This design review concerns a minibinder of 82 residues against an SRPBCC family protein from Myxococcota.

Target sequence: MKTQAHILLEESFGVPPEVLFAALADHEGMSAWMGARVRVVAGPADGGVGTLRRVHARGLSFDEEVTYFDPPRRMVYRIVRGVPLVRFHRGEILVEPWGETGSRLTWDILLDARLPGVARAIAAGLEPQLRAGLSNLRAQLAAAAA
Starting binder, the first baseline: EITKEEAFQKVDFIKQLLKEGAEKASGETAKILRKLESSLEKFVEKFLSDDDDDDDDEFESEDDIYDFLSQLTKVLKPLISQ

Structure prediction before any mutation:
Amino acid sequence: MKTQAHILLEESFGVPPEVLFAALADHEGMSAWMGARVRVVAGPADGGVGTLRRVHARGLSFDEEVTYFDPPRRMVYRIVRGVPLVRFHRGEILVEPWGETGSRLTWDILLDARLPGVARAIAAGLEPQLRAGLSNLRAQLAAAAA
Amino acid sequence: EITKEEAFQKVDFIKQLLKEGAEKASGETAKILRKLESSLEKFVEKFLSDDDDDDDDEFESEDDIYDFLSQLTKVLKPLISQ
């Protein structure tokens, strides 16, 4: 009876925490490196708490809301509409200094779904997408620094 | 407007996808797909039977059930298509 799944990504980047966090918090800019199209529908100019972002990915359309925003360190968000499979979702991005000039991302996503196995299925499909997205982001950030 | 028969047809479609996917997959993916097949069987008994005793208010109509199942199909595609 396992209705929950957990995705945990821990990756280092060769840019300062402020640069990495700014890229992760650039909601619409995520469209350039993640296999998703993201549009901000509402919220404050800085993309912080109360931002509502609409995500289109792999045939799904759903809304996420930023619920915690502490640049350059931490952002929390949740799905608020469009995924009836999921009873609860929480995504958390934590950025920390790493070495003298770098940063380390911890991306922690918790999913709970009504049917046993669904959350694990979502996570199994989503985790590779997130890893590929972070690889693209790393390349994007490296190119911008050069 | 979705009928109960259409919802059952959708379930049968998803069961076949899960069965075929589990035969082709390996390791953890195959286990997830087999678990989903079992969970879907229980879902049918709970939400598509004529017995509405369950006070779980998450589904109010066959349209809601069908939309839920349609989204499940979309979630499954990355796991099944290799």

Every structure, contact and verdict below was computed from predicted complexes; none of it was measured in a laboratory.

The first variant carried F47V/V75A. Together the mutations were predicted to be strongly harmful, and the baseline stayed as it was. Phe47, on the binder's second helix, had no steady contact with the target. Val75, on the third helix, packed on the target's Leu85, Ala121 and Ile122. The model gave no trustworthy placement for the variant, so its new contacts cannot be read. Alanine is smaller than valine and would probably fill that greasy patch less well, but the pair does not show which change did the damage.

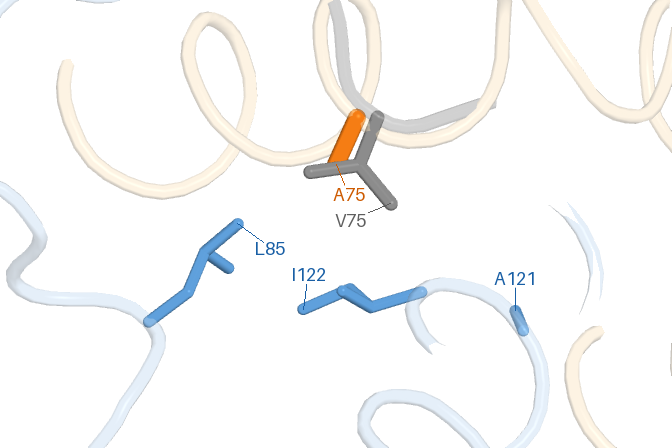
Close-up of V75A, with the old side chain in gray, the new one in orange and the target's Leu85, Ala121 and Ile122 in blue. Here and below, any dashes link polar atoms that lie close in one sampled model; the description keeps to bonds found in a majority of the models.

The next variant, F68M/L79V, was tested on the same starting design. It was predicted to weaken binding severely, so nothing was carried forward. Both positions are on the binder's third helix. Phe68 had packed on the target's Pro84, Leu85, Arg114 and Leu115, while Leu79 had packed on Ala121 and Ala124. No reliable pose came back. Methionine lacks the aromatic ring of phenylalanine and valine is shorter than leucine, so either contact surface may have suffered.

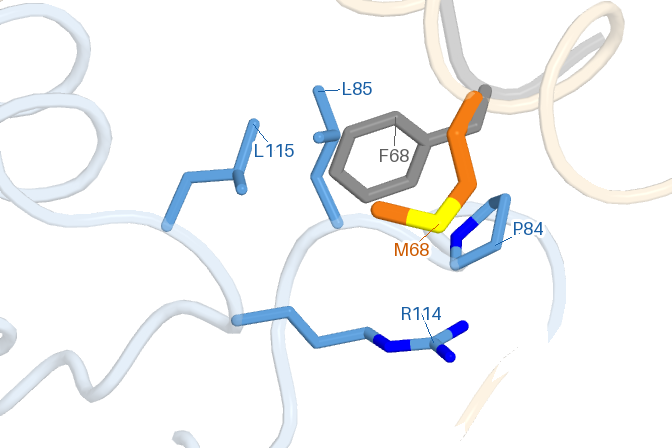
Close-up of F68M, showing the target's Pro84, Leu85, Arg114 and Leu115.

L72I/P78M came next, again on the starting design. The model expected it to destabilize the complex badly, and the baseline held. Leu72 had only grazed the target's Leu85 and Val118, and Pro78, near the end of the third helix, had packed on Arg58. With the variant's placement uncertain, the contacts do not explain so large a loss from two changes that kept both side chains nonpolar.

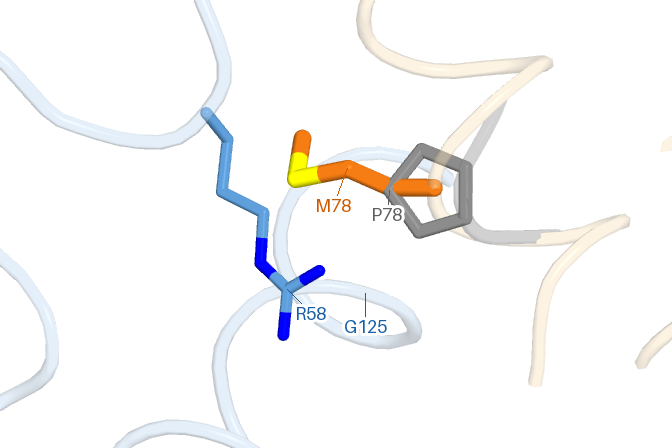
Close-up of P78M, showing the target's Arg58 and Gly125.

The fourth variant combined F43P/L72E. It was predicted to impair binding severely and was not kept. Phe43, on the second helix, had packed on the target's Leu115, and Leu72 had lightly touched Leu85 and Val118. No dependable pose was produced. Proline tends to disrupt a helix, and glutamate puts a charge beside nonpolar target residues, so each mutation is a plausible culprit; the pair cannot separate them.

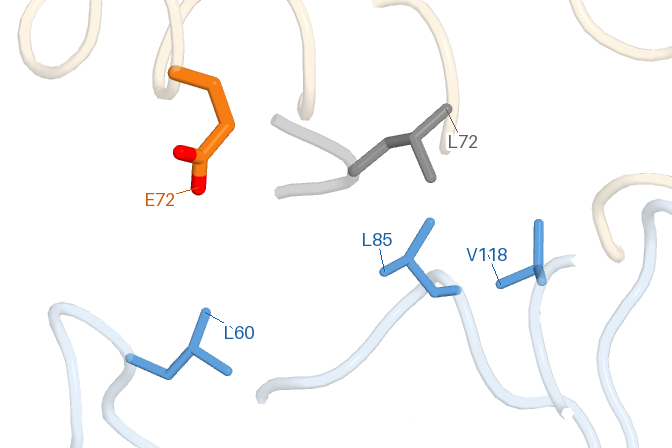
Close-up of L72E, with the variant laid onto the earlier design's pose, showing the target's Leu60, Leu85 and Val118.

A triple mutant followed: L36D/D56H/Q71L. Its predicted effect was again strongly harmful, leaving the starting design as the baseline. Leu36 had packed on the target's Gly117 and Val118. Asp56, in a loop, had no steady contact. Gln71 had packed on Leu60, Val83, Pro84 and Leu85, and its side chain had hydrogen-bonded to the backbone of Gly82 and Leu85. The variant's pose could not be trusted. Two losses are likely: aspartate is charged where leucine was greasy, and leucine cannot make the hydrogen bonds of glutamine's side chain.

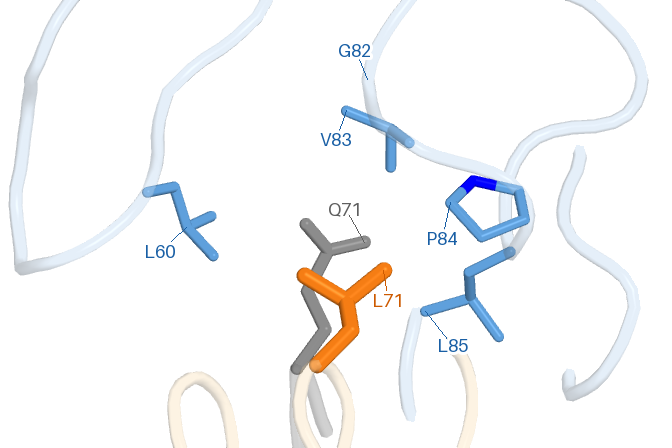
Close-up of Q71L, showing the target's Leu60, Gly82, Val83, Pro84 and Leu85.

L36I/K74I was then tried on the starting design. This variant was predicted to improve binding, and both mutations were carried forward. Ile36 kept the packing of Leu36 on the target's Gly117 and Val118. Lys74 had packed on Leu60 and hydrogen-bonded to the backbone of Gly59; Ile74 gave up that bond but packed on both residues. Elsewhere, Ile32 gained contact with Met1 and Phe43 with Arg114, while Ser39 lost its packing and hydrogen bond at Pro116. A nonpolar side chain probably suits the neighborhood of Leu60 better than lysine, though the gain belongs to the pair.

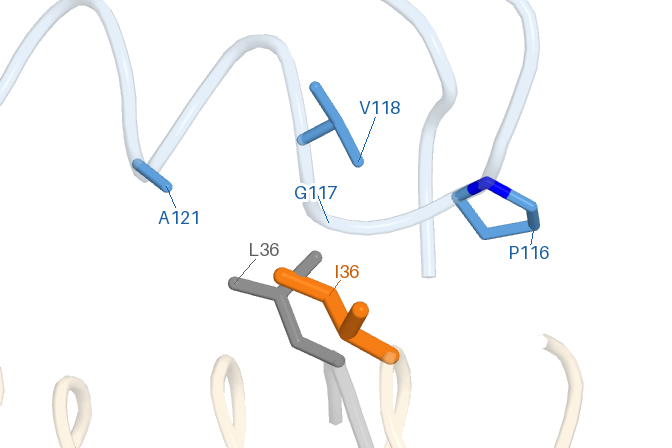
Close-up of L36I, showing the target's Pro116, Gly117, Val118 and Ala121.

On this new baseline, the next variant carried E41D/Q71N/L79F. It was predicted to be harmful, though not drastically, and was set aside. Position 41 had no steady target contact before or after. Asn71 kept packing on the target's Pro84 and Leu85 but lost Leu60, Val83 and the hydrogen bond to the backbone of Gly82. Phe79 still packed on Ala121 and Ala124, as Leu79 had. Asparagine is one carbon shorter than glutamine, which may explain its reduced reach.

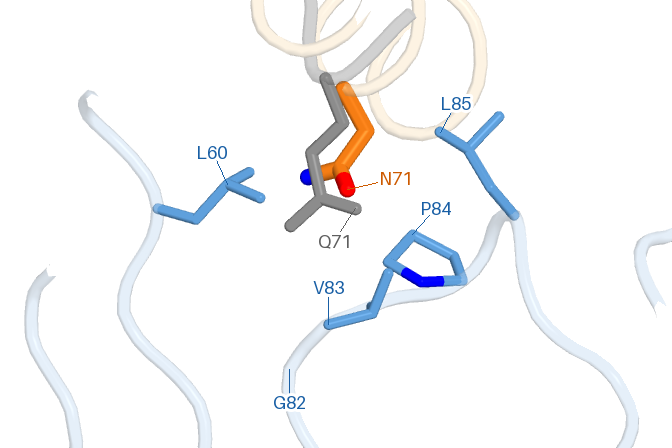
Close-up of Q71N, showing the target's Leu60, Gly82, Val83, Pro84 and Leu85.

Q71N/L79F was then tested without E41D. Binding was still predicted to be weaker, and the baseline did not change. The contacts at both positions matched those of the triple mutant: Asn71 again lost Leu60, Val83 and the bond at Gly82, while Phe79 again kept Ala121 and Ala124. E41D was therefore not needed for the loss. The shorter amide at position 71 is the clearest candidate, but the larger ring at 79 was present both times and may have contributed.

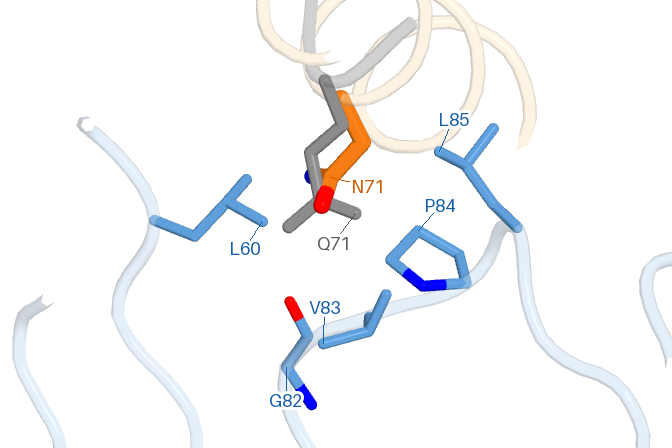
Close-up of Q71N in the variant without E41D, showing the target's Leu60, Gly82, Val83, Pro84 and Leu85.

K35V/I36L/V75W changed three contacting positions at once. The result was predicted to destabilize the complex strongly, and the baseline remained. Here the binder shifted on the target. Lys35 had packed on Met1 and Pro116; Val35 instead packed on Gly117, Val118 and Ala121. Leu36 moved from Gly117 and Val118 to Leu85. Trp75 left Ala121 and Ile122, packed on Leu60, Pro84 and Leu85, and hydrogen-bonded to the backbone of Gly82. Glu28 also lost its salt bridge with Arg120. Tryptophan is much larger than valine, so crowding may have helped push the binder out of place.

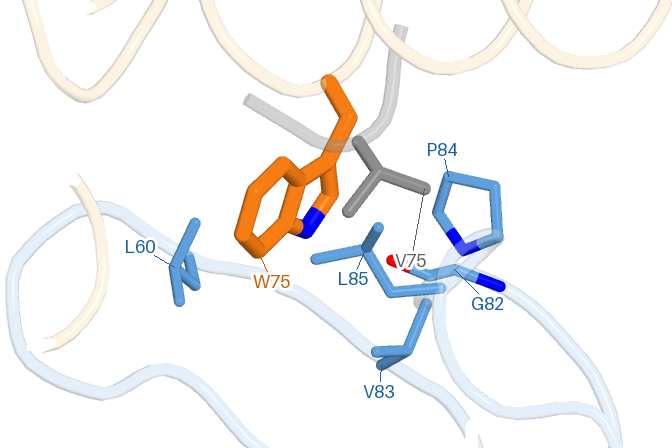
Close-up of V75W, with the old binder laid onto the new pose, showing the target's Leu60, Gly82, Val83, Pro84 and Leu85.

K35D/F68L/P78N was the next variant. The trio was predicted to strengthen binding and became the new baseline. Asp35 kept contact with the target's Met1 and formed a salt bridge with Arg120, while Glu28 lost its own bridge to that arginine. Leu68 still packed on Leu85, Arg114 and Leu115 but no longer on Pro84. Pro78 had packed on Gly125; Asn78 packed on Arg58 and hydrogen-bonded to its backbone. Exchanging a positive lysine for a negative aspartate beside Arg120 is a likely benefit, although the three changes were not tested apart.

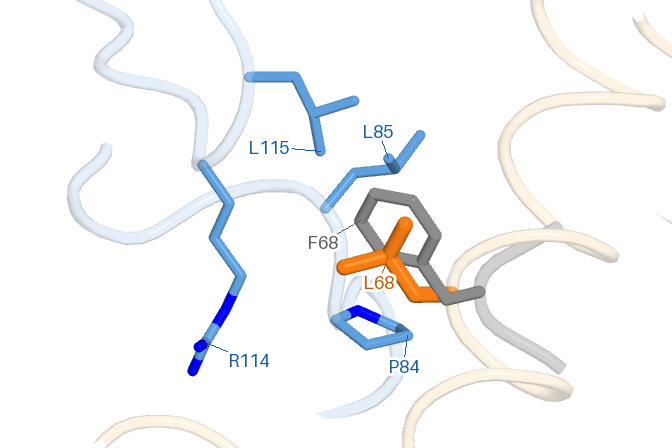
Close-up of F68L, showing the target's Pro84, Leu85, Arg114 and Leu115.

The variant built next on that baseline was I36F/N78Q. It was predicted to be severely harmful and was dropped. Phe36 packed on the target's Val118 and Ala121 but lost Gly117. Gln78 kept both the packing on Arg58 and the hydrogen bond to its backbone, while Val75 lost Leu85. The bulkier ring at position 36 is the likelier problem, since the contacts at 78 were unchanged, but this remains an inference.

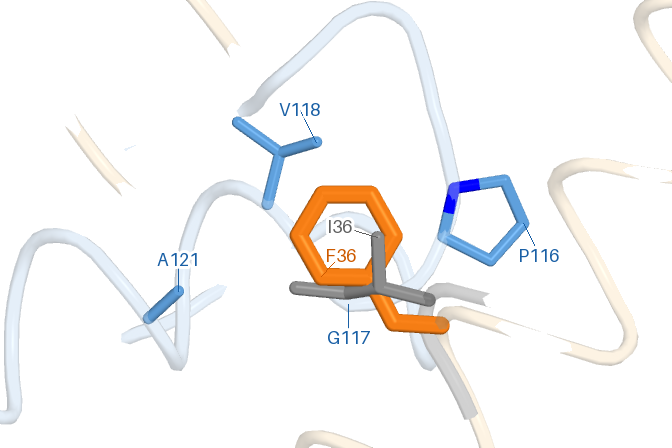
Close-up of I36F, showing the target's Pro116, Gly117, Val118 and Ala121.

I36V/L68I/V75I exchanged three nonpolar side chains for others of similar kind. Together they were predicted to be harmless, with no meaningful gain, so the baseline was kept. Val36 held the target's Gly117 and Val118. Ile68 packed on Pro84 and Leu85 but lost Arg114 and Leu115, and Ile75 kept Ala121 and Ile122 but lost Leu85. Preserving greasy character at all three sites seems to have been enough, even as individual contacts moved.

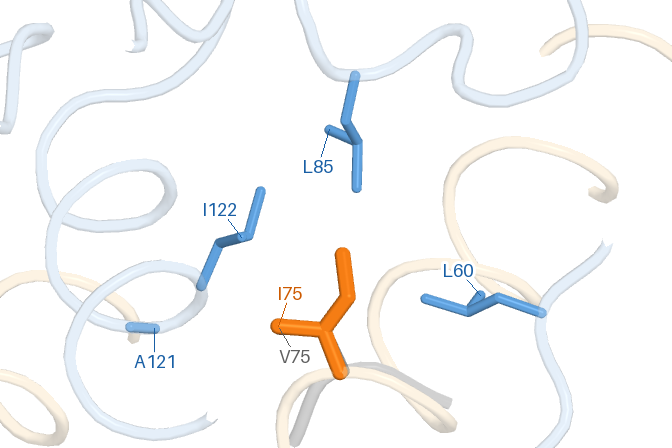
Close-up of V75I, showing the target's Leu60, Leu85, Ala121 and Ile122.

With L68Y/L79M, the third helix was altered at two contact positions. The model expected little change in binding, and the baseline again stayed. Tyr68 packed on the target's Pro84, Leu85 and Leu115, losing Arg114, and Met79 kept Ala121 and Ala124. Glu28 regained a salt bridge with Arg120, but Gln71 lost its hydrogen bond to the backbone of Leu85, and Lys46 came close to the like-charged Arg114. These gains and losses may roughly cancel.

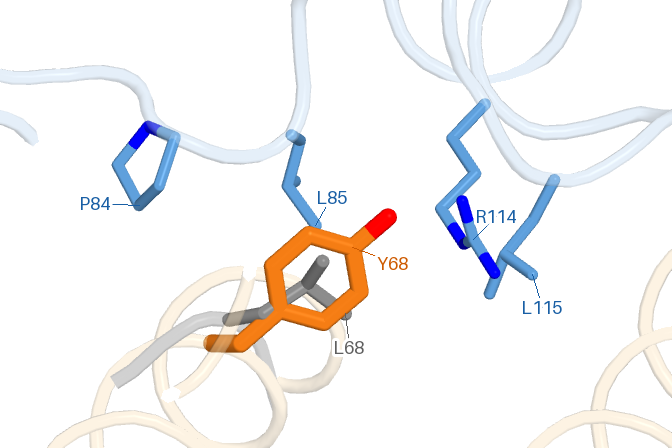
Close-up of L68Y, showing the target's Pro84, Leu85, Arg114 and Leu115.

D35E/V75W brought tryptophan back to position 75, now on the later baseline. It was predicted to impair binding severely and was not carried forward. Glu35 kept the salt bridge with the target's Arg120 but lost Met1. Trp75 packed on Leu60, Ala121 and Ile122, no longer on Leu85. Around it, Leu72 lost Val118, Ile74 lost Gly59 and Leu79 lost Ala121. Tryptophan's bulk may have displaced these neighbors, though D35E cannot be cleared.

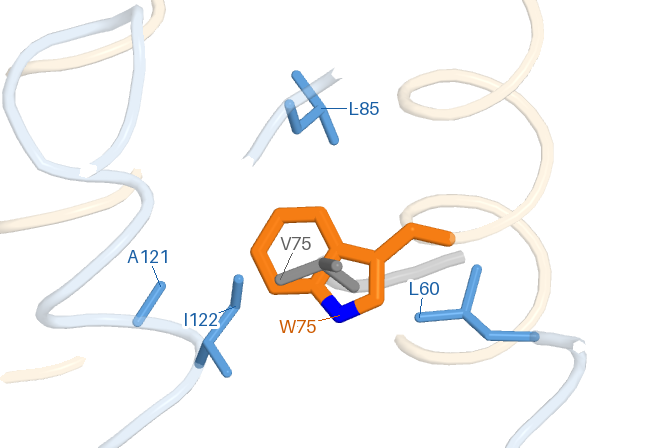
Close-up of V75W on the later baseline, showing the target's Leu60, Leu85, Ala121 and Ile122.

L68R/N78Y was tried on the same baseline. It was predicted to weaken binding greatly, and the baseline stood. Arg68 packed on the target's Pro84 and hydrogen-bonded to its backbone, but lost Leu85 and Leu115 and sat near Arg114, which carries the same charge. Tyr78 kept Arg58 and added contacts with Gly125. Because position 78 gained contacts, the repulsion and lost greasy packing at 68 are the more likely cause.

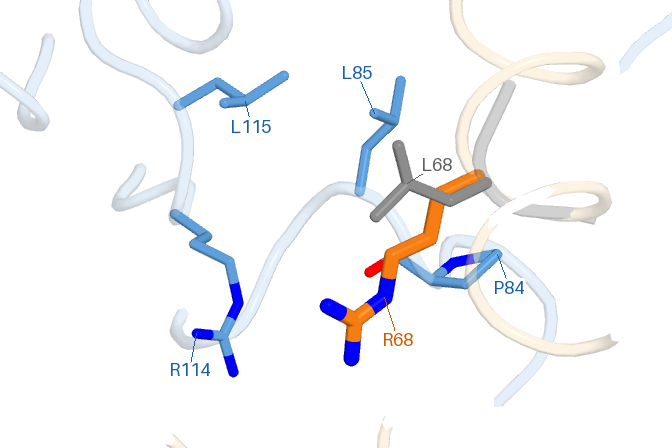
Close-up of L68R, showing the target's Pro84, Leu85, Arg114 and Leu115.

The last variant joined S39G/D52E. It was predicted to be helpful and replaced the baseline. Ser39 had packed on the target's Leu115 and Pro116 and hydrogen-bonded to the backbone of Pro116; Gly39 only grazed those residues. Position 52, in a loop, had no steady contact either way. Meanwhile Glu28 regained its salt bridge with Arg120, Ile32 reached Gly117 and Asp35 packed on Pro116. Glycine's lack of a side chain may have allowed a closer fit, but the contacts do not settle which mutation helped.

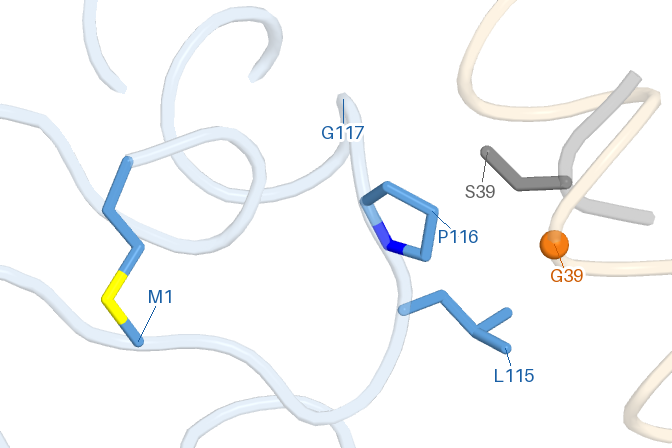
Close-up of S39G, showing the target's Met1, Leu115, Pro116 and Gly117.

That variant is the best design overall, predicted to bind far better than the starting one. It carries K35D/L36I/S39G/D52E/F68L/K74I/P78N.

Final binder: EITKEEAFQKVDFIKQLLKEGAEKASGETAKILRDIESGLEKFVEKFLSDDEDDDDDEFESEDDIYDLLSQLTIVLKNLISQ

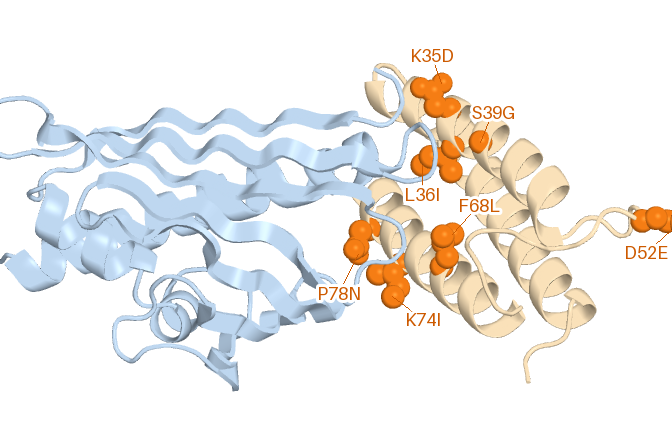
The whole final complex, with the target in pale blue, the binder in pale orange and the side chains that differ from the start as orange spheres.

The predictions favor a binder that lays two helices on this target, with greasy side chains at the center and negative charge near its arginines. On the second helix, position 36 favors a modest nonpolar residue against Gly117 and Val118: isoleucine is in the best design and valine was tolerated, while aspartate and phenylalanine appeared only in variants that failed. Glu28 and Asp35 suit Arg120, and in the final model Asp35 also pairs with Lys2. Glycine is acceptable at 39 despite the lost hydrogen bond, and Phe43 is best left in place against Leu115.

On the third helix, position 75 favors valine or isoleucine; alanine and tryptophan occurred only in strongly harmful combinations. Position 68 accepted leucine, isoleucine, phenylalanine and tyrosine, but arginine is a poor prospect beside Arg114. Gln71 is worth keeping for its reach to Leu60 and its bonds to the backbone of Gly82 and Leu85. Isoleucine at 74 suits Gly59 and Leu60, leucine at 72 and 79 is a safe choice, and asparagine at 78 suits Arg58. Most of these mutations were tested in company, so the preferences at single positions remain provisional. The choices to avoid are excess bulk at 36 and 75, charge within the greasy center, and positive charge near Arg114 or Arg120.